Target, a DUF4357 domain-containing protein from Neobacillus: MDNIFYAVSLNGVSGSGYPKHNGFLVVKGSKFSQEITLSISNGIAELRKKLIESNILVKEENYLVLTQDYLFTSASTASSLLFGRSSNGLKEWKLSNGKTLKEVLGKN

Starting design, a 66-residue minibinder: MKIEDMTDKEFAAFMEEFELGPDGESPGEIIFAAVTEATKDAKTDEERVDAANRLSEAFAKRRLAQ

Predicted structure:
């Protein structure tokens, strides 16, 4: 599979995924931020809570670990939950060579 | 070379170039050069996730040591 996208941070957050079914699939084992900022929407905060309560996201010492592949409704929802802040998934998700999801989808 | 195979000196030099990028250049290109190297031998999505996770942990570990 040559089309997997990455979002990697300097603070230990890392996600791998790809667009699927008009949403964005994040792969099992991805590490999500334990912290969230005030900029995150109520909908994303509620989703985070649901995923933790259902053990789809499981708390570890410094991050949340995704225990199964999960289909988010959009790339921006996926990246915002991953980083714990509002974010633009078209710019945040990148192939290993740095090409953004926006570039892959051909949007201007 | 995989990021996990770097010596402390090699990693410090990598991070110094990352932070000091010429003329204020974005550090994103340096991060994704590391992503390319870390994932180049991965053949499954599980291996790719593991490689990305190890990379991000290496960055976080080095930052906390400052």
């Amino acid at each position: 599979m040559d089309n997997i996208f990455y979002a990697v941070s300097l603070n230990g957050v890392s996600g791998s995924g790809y667009p699927k079914h008009n949403g964005f699939l994040v792969v099992k084992g991805s590490k999500f931020s334990q912290e969230i900022t005030l900029s995150i929407s109520n909908g994303i905060a509620e989703l985070r809570k649901k995923l933790i309560e259902s053990n789809i996201l499981v708390k570890e010492e410094n991050y949340l670990v995704l225990t199964q592949d999960y289909l988010f409704t959009s790339a921006s929802t996926a990246s915002s939950l991953l980083f714990g802040r509002s974010s633009n998934g078209l710019k945040e998700w990148k192939l290993s060579n740095g090409k953004t999801l926006k570039e892959v989808l051909g949007k201007n | 070379m995989k990021i996990e195979d770097m010596t402390d000196k090699e990693f410090a030099a990598f991070m110094e170039e990352f932070e000091l990028g010429p003329d204020g250049e974005s550090p994103g290109e340096i991060i994704f050069a590391a992503v390319t190297e870390a994932t180049k031998d991965a053949k499954t999505d599980e291996e790719r996730v593991d490689a990305a996770n190890r990379l991000s942990e290496a960055f976080a570990k080095r930052r906390l040591a400052q």

The site lay on the target's strands, around residues 6–18 and 29–31, together with nearby loops and the stretch from 91 to 98. All structures and binding changes here came from computational prediction, and none was measured. Each step altered the best binder so far, the incumbent. The first incumbent was the starting design, which the model could not place on the target with confidence.

## Step 1: F32->N

F32, in the binder's second helix, had no reliable contacts to examine. When F32->N was modeled, the complex was destabilized. The placement stayed uncertain, so no contact explained the result, though trading an aromatic ring for a small amide removes much nonpolar surface.

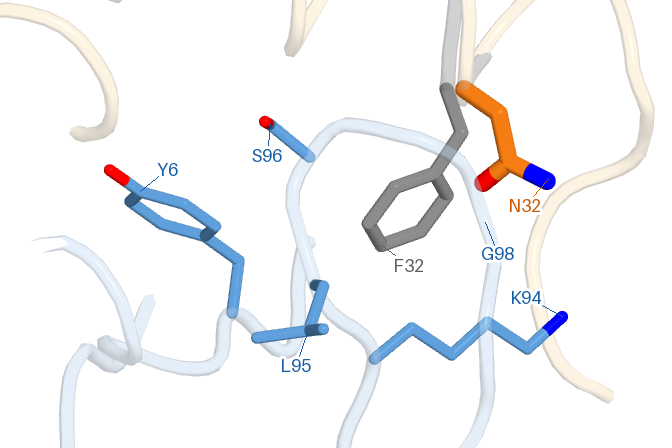
F32->N near target Y6, K94, L95, S96 and G98, with the old side chain gray, the new one orange and target residues blue. Here and below, any dashes link polar atoms that lie close in one sampled model; the discussion ignores those that don't recur across predictions.

## Step 2: D45->Y and A60->L

Both positions lay in the third helix, with their partners unknown. D45->Y with A60->L was predicted to impair binding. Each added bulk, but without a dependable pose neither could be singled out.

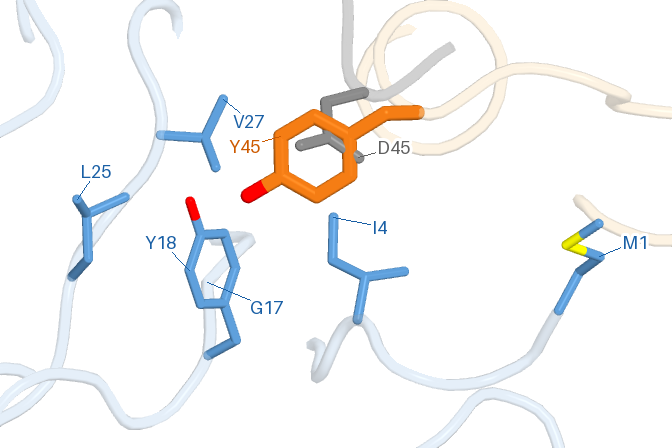
D45->Y near target I4, Y18, L25 and V27.

## Step 3: V35->R and R63->K

V35 in the second helix and R63 in the third likewise had no established contacts. With V35->R and R63->K, predicted affinity worsened. The binder still found no settled position, leaving the cause open.

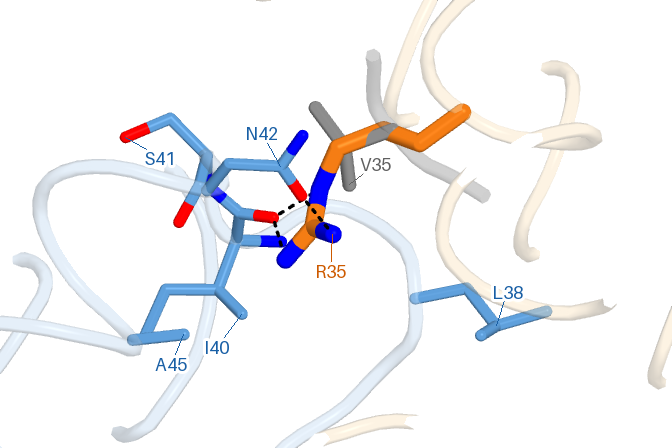
V35->R near target L38, I40, S41 and N42, with the old binder laid onto the new pose.

## Step 4: S56->A

S56 was a small polar residue in the third helix, with no known partner. When S56->A was modeled, the complex was stabilized, and this design became the incumbent. A confident pose emerged, with A56 against target G12. Glycine has no side chain, so a helix can approach closely, and a methyl group probably suited that approach better than a hydroxyl needing a hydrogen bond. Alanine also favors helices.

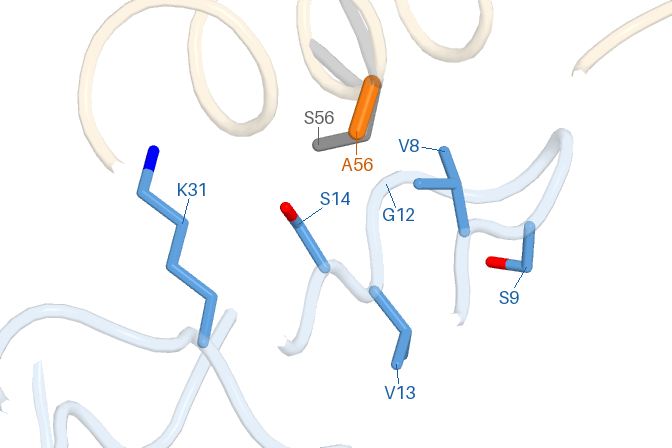
S56->A near target V8, G12, V13 and S14.

## Step 5: T39->V

T39, in the second helix, rested on target Y6. T39->V made little difference to predicted binding, and it was not kept. Valine touched the same ring. The two side chains have nearly the same shape, suggesting that the hydroxyl contributed little.

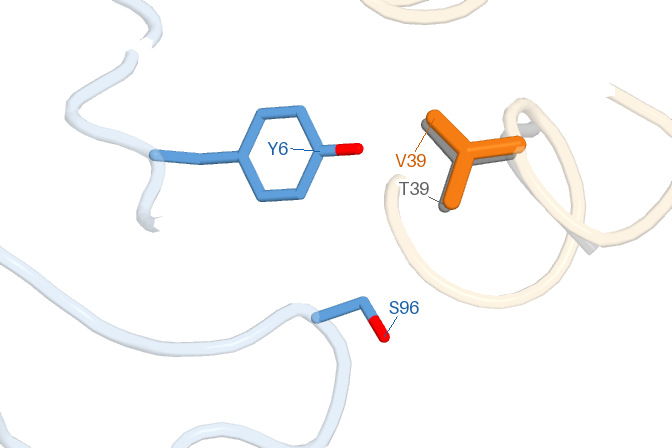
T39->V beside target Y6 and S96.

## Step 6: M15->Y and A52->T

M15, in the first helix, touched target L10. A52, in the third, lay against target Y6, and its backbone hydrogen-bonded to target S14. After M15->Y and A52->T, computed affinity fell, and the incumbent stayed. The pose became uncertain. A branched threonine may have crowded the close approach at 52, or the rigid tyrosine may have fitted less well than flexible methionine.

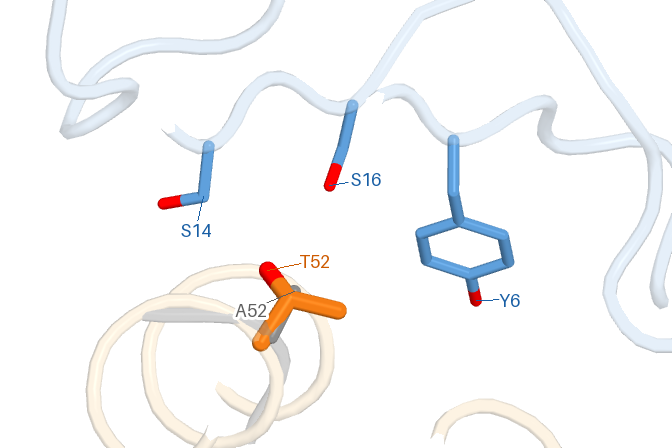
A52->T near target Y6, S14 and S16.

## Step 7: T36->K, A52->I and F59->Y

T36, in the second helix, hydrogen-bonded to the backbone of target S96. A52 sat against target Y6 and S14, and F59, in the third helix, against target L10. When T36->K, A52->I and F59->Y were modeled together, the complex was destabilized, and they were dropped. No clear pose survived. Crowding at 52 was again plausible, though the other changes could also have contributed.

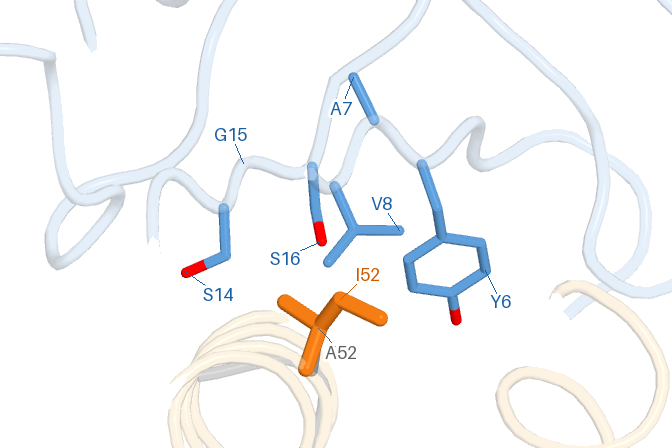
A52->I near target Y6, V8, S14 and S16.

## Step 8: V49->Q

V49, in the third helix, nestled against target V27 and G29. V49->Q was expected to impair binding and was discarded. The model could no longer place the binder reliably. This single change suggested that the patch suited a compact nonpolar group better than a longer, polar one.

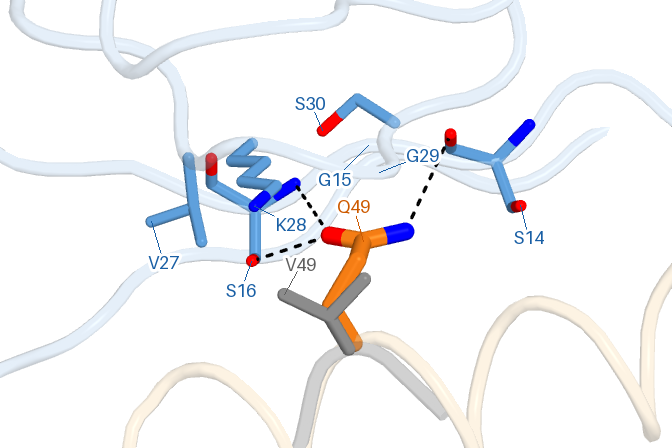
V49->Q near target V27, K28, G29 and S30.

## Step 9: I31->H and A56->N

I31, in the second helix, grazed target V8 and L10, while A56 met target G12. With I31->H and A56->N, predicted affinity worsened sharply, so the incumbent stood. The pose lost its definition. Both changes put polar groups at nonpolar contacts, and asparagine was probably too large for the approach to the glycine.

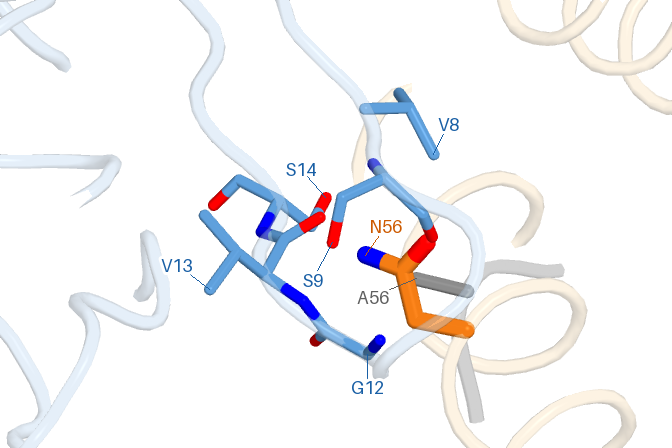
A56->N near target V8, G12, V13 and S14, with the variant laid onto the earlier design's pose.

## Step 10: T39->A, V49->K and A52->M

T39 and A52 both touched target Y6, and V49 covered target V27 and G29. When T39->A, V49->K and A52->M were modeled, the complex was strongly destabilized, and none was kept. No trustworthy pose remained. Lost packing at 39, a charge on a nonpolar patch at 49 and excess length at 52 were all possible causes.

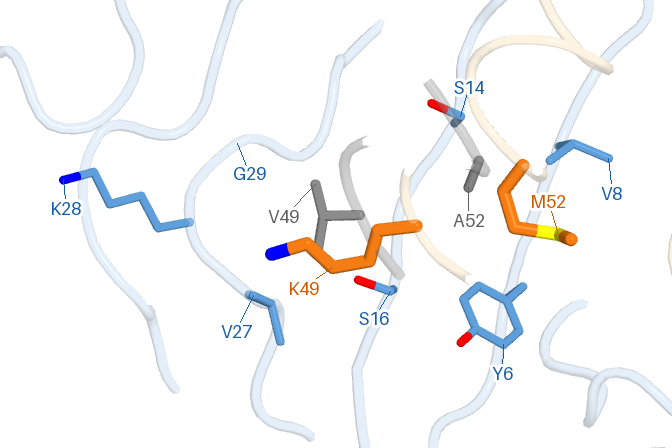
V49->K and A52->M near target Y6, S14, V27 and G29.

## Step 11: E16->V, F32->R and E57->L

E16, in the first helix, had no lasting target contact. F32 lay among target Y6, K94, L95, S96 and G98, and E57, in the third helix, formed a salt bridge with target K31. Together, E16->V, F32->R and E57->L were predicted to impair binding severely and were rejected. The placement became unreliable. Arginine replaced a well-surrounded ring with a positive charge near target K94, while leucine could not keep the salt bridge. Either might have been costly.

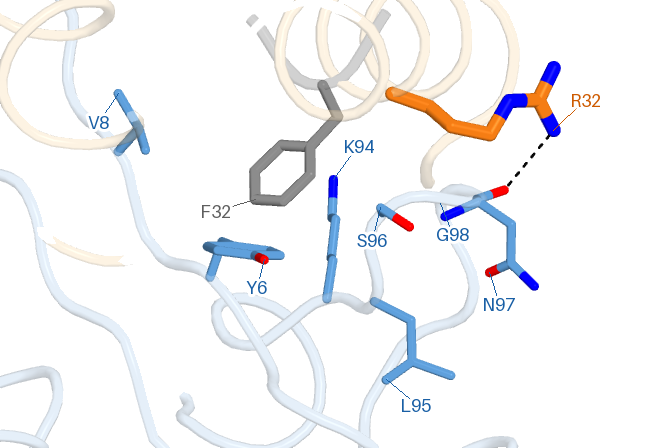
F32->R near target Y6, K94, L95, S96 and G98.

## Step 12: D45->E

D45 sat close to target D2, another negative charge. With D45->E, expected affinity dropped steeply, and the incumbent was retained. Confidence in the pose was lost. The longer side chain may have fitted poorly or brought the like charges closer, though no new contacts could confirm this.

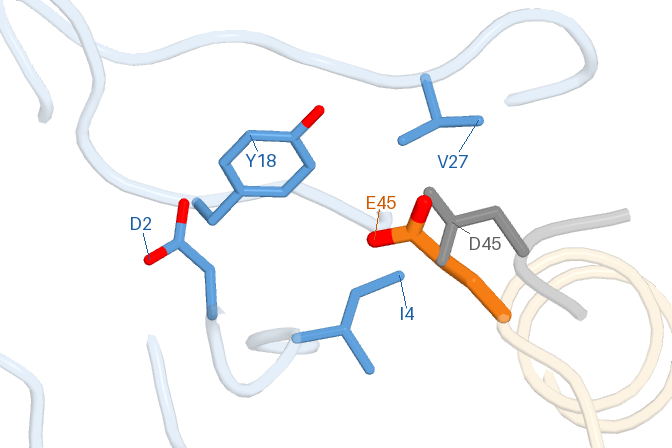
D45->E near target D2, I4, Y18 and V27.

## Step 13: V35->I and T36->S

V35 touched target Y6 and S96, and T36 hydrogen-bonded to the latter's backbone. When V35->I and T36->S were modeled, the complex was stabilized, giving a new incumbent. I35 kept both partners, while S36 rested on target S96 without the hydrogen bond, which was apparently dispensable. Isoleucine's extra carbon may have filled space better, but the two changes were not separated.

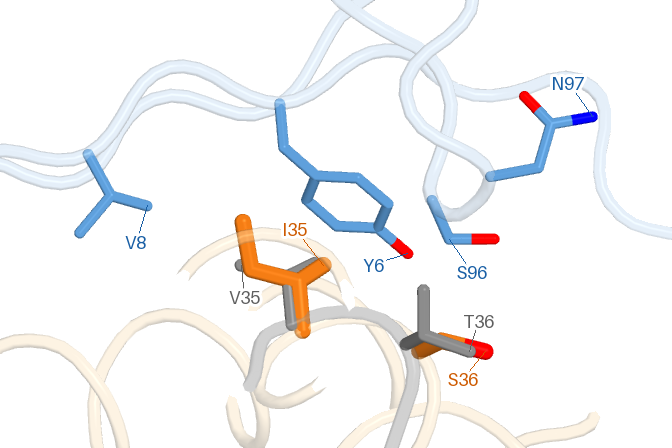
V35->I and T36->S near target Y6, V8, S96 and N97.

## Step 14: V49->Y and A60->L

V49 still lay on target V27 and G29, and A60 touched target N11. V49->Y with A60->L greatly weakened computed binding, and both were set aside. The binder lost its well-defined position. Each put a large side chain where a small one had fitted, so crowding was a likely cause.

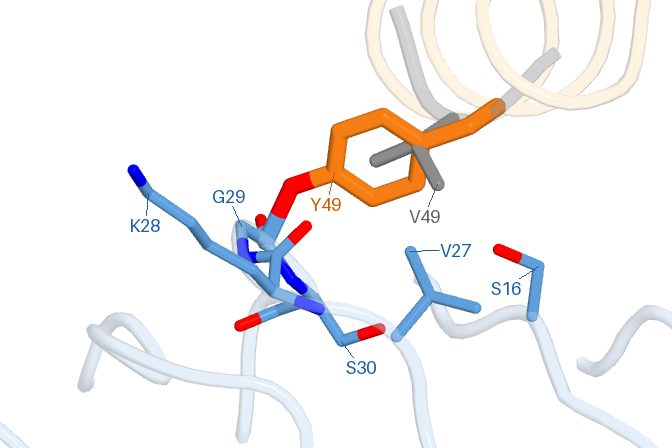
V49->Y near target S16, V27, K28 and G29.

## Step 15: S36->D and F59->Y

S36 rested on target S96, and F59 on target L10. After S36->D and F59->Y, predicted affinity worsened, leaving the incumbent in place. Both contacts persisted, and D36 even added a hydrogen bond to target S96. The cost of drawing a carboxylate or a tyrosine hydroxyl out of water may have outweighed that bond.

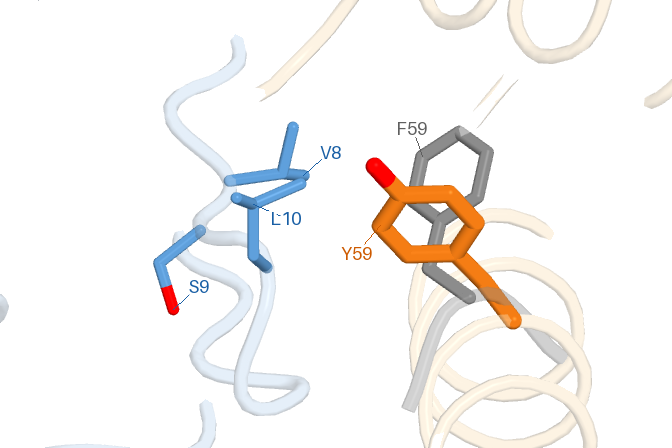
F59->Y near target V8, S9 and L10.

## Step 16: E25->P and F59->I

E25, early in the second helix, made no consistent target contact, and F59 met target L10. When E25->P and F59->I were modeled, the complex was destabilized, and neither was carried forward. P25 stayed off the target and I59 kept the leucine contact, so the contacts offered no explanation. Proline or the branched isoleucine may have disturbed a helix.

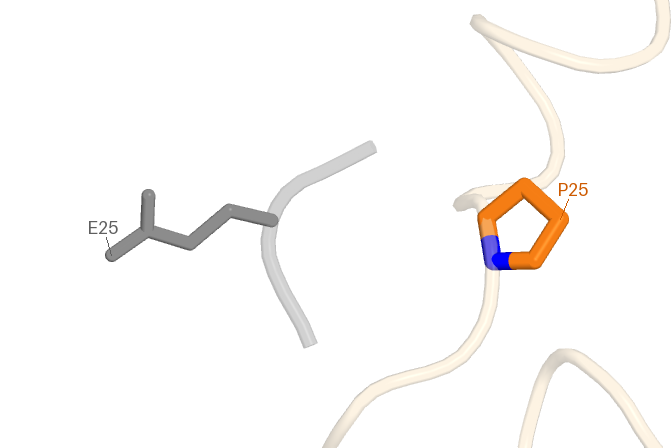
E25->P, with the old binder laid onto the new pose and no target residue close enough to draw.

## Step 17: P27->A, T39->V and F59->L

P27, in the second helix, brushed target K94. T39 touched target Y6, and F59 target L10. The combination of P27->A, T39->V and F59->L was predicted to improve binding, and it became the incumbent. A27 had no regular target contact, while V39 and L59 kept their partners. Elsewhere, the binder's D45 gained packing and a hydrogen bond with target Y18. Since T39->V alone had been neutral earlier, the gain may have come from helix-friendly alanine and leucine allowing a small shift in fit.

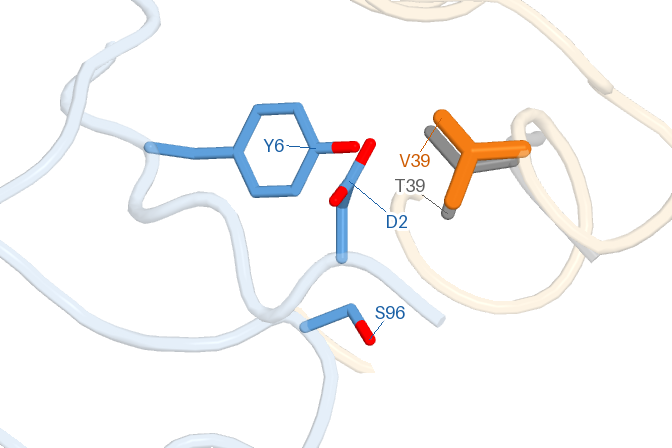
T39->V near target D2, Y6 and S96.

## Step 18: L20->K and I31->L

L20, in the first helix, had no sustained target contact, and I31 only skimmed target V8. With L20->K and I31->L, predicted affinity improved greatly, and both were kept. L31 now packed properly against target V8, while K20 stayed clear of the interface. The binder's F14 gained contact with target L10, and its R63 lost a hydrogen bond to target N11. Leucine's shape probably reached the valine better, although lysine may also have helped by replacing an exposed nonpolar group.

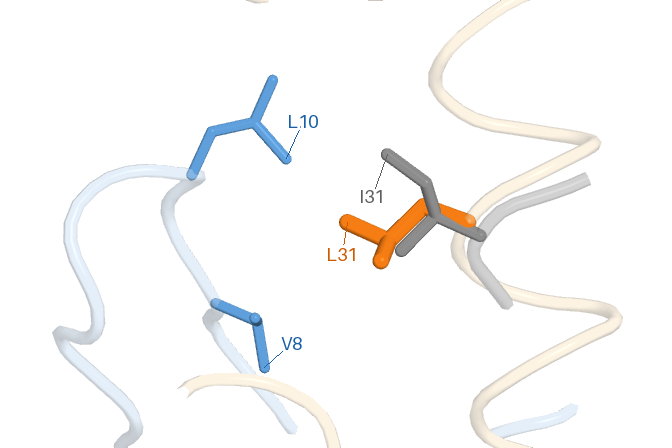
I31->L beside target V8 and L10.

## What the target wants

The design from step 18 was the best overall, with a confident interface and predicted binding far better than the start's. It carried L20->K, P27->A, I31->L, V35->I, T36->S, T39->V, S56->A and F59->L.

Final design: MKIEDMTDKEFAAFMEEFEKGPDGESAGEILFAAISEAVKDAKTDEERVDAANRLAEALAKRRLAQ

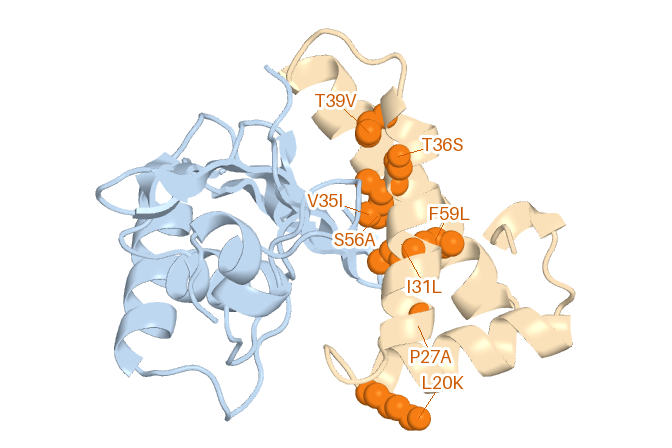
The final complex, with the target pale blue, the binder pale orange and side chains that differ from the start as orange spheres.

The predictions favored nonpolar cover for target Y6, V8 and L10. The binder's F32, I35, V39 and A52 surrounded Y6, with F32 also reaching the target's 94–98 loop. Its L31 and I35 met V8, and its F14, M15, F18, L59 and R63 gathered around L10. The binder's N53, never varied, supplied hydrogen bonds to target S14 and the backbone of G29.

Where the binder approached closely, the predictions favored small side chains: alanine at 56 against target G12, valine at 49 against target V27 and G29, and, on evidence from combined changes, alanine at 52 and 60 and serine at 36. They argued against bulk at those positions, polar replacements for F32 or V49, and a longer acid at 45 near target D2. Throughout, close nonpolar fit appeared to matter more than an added hydrogen bond.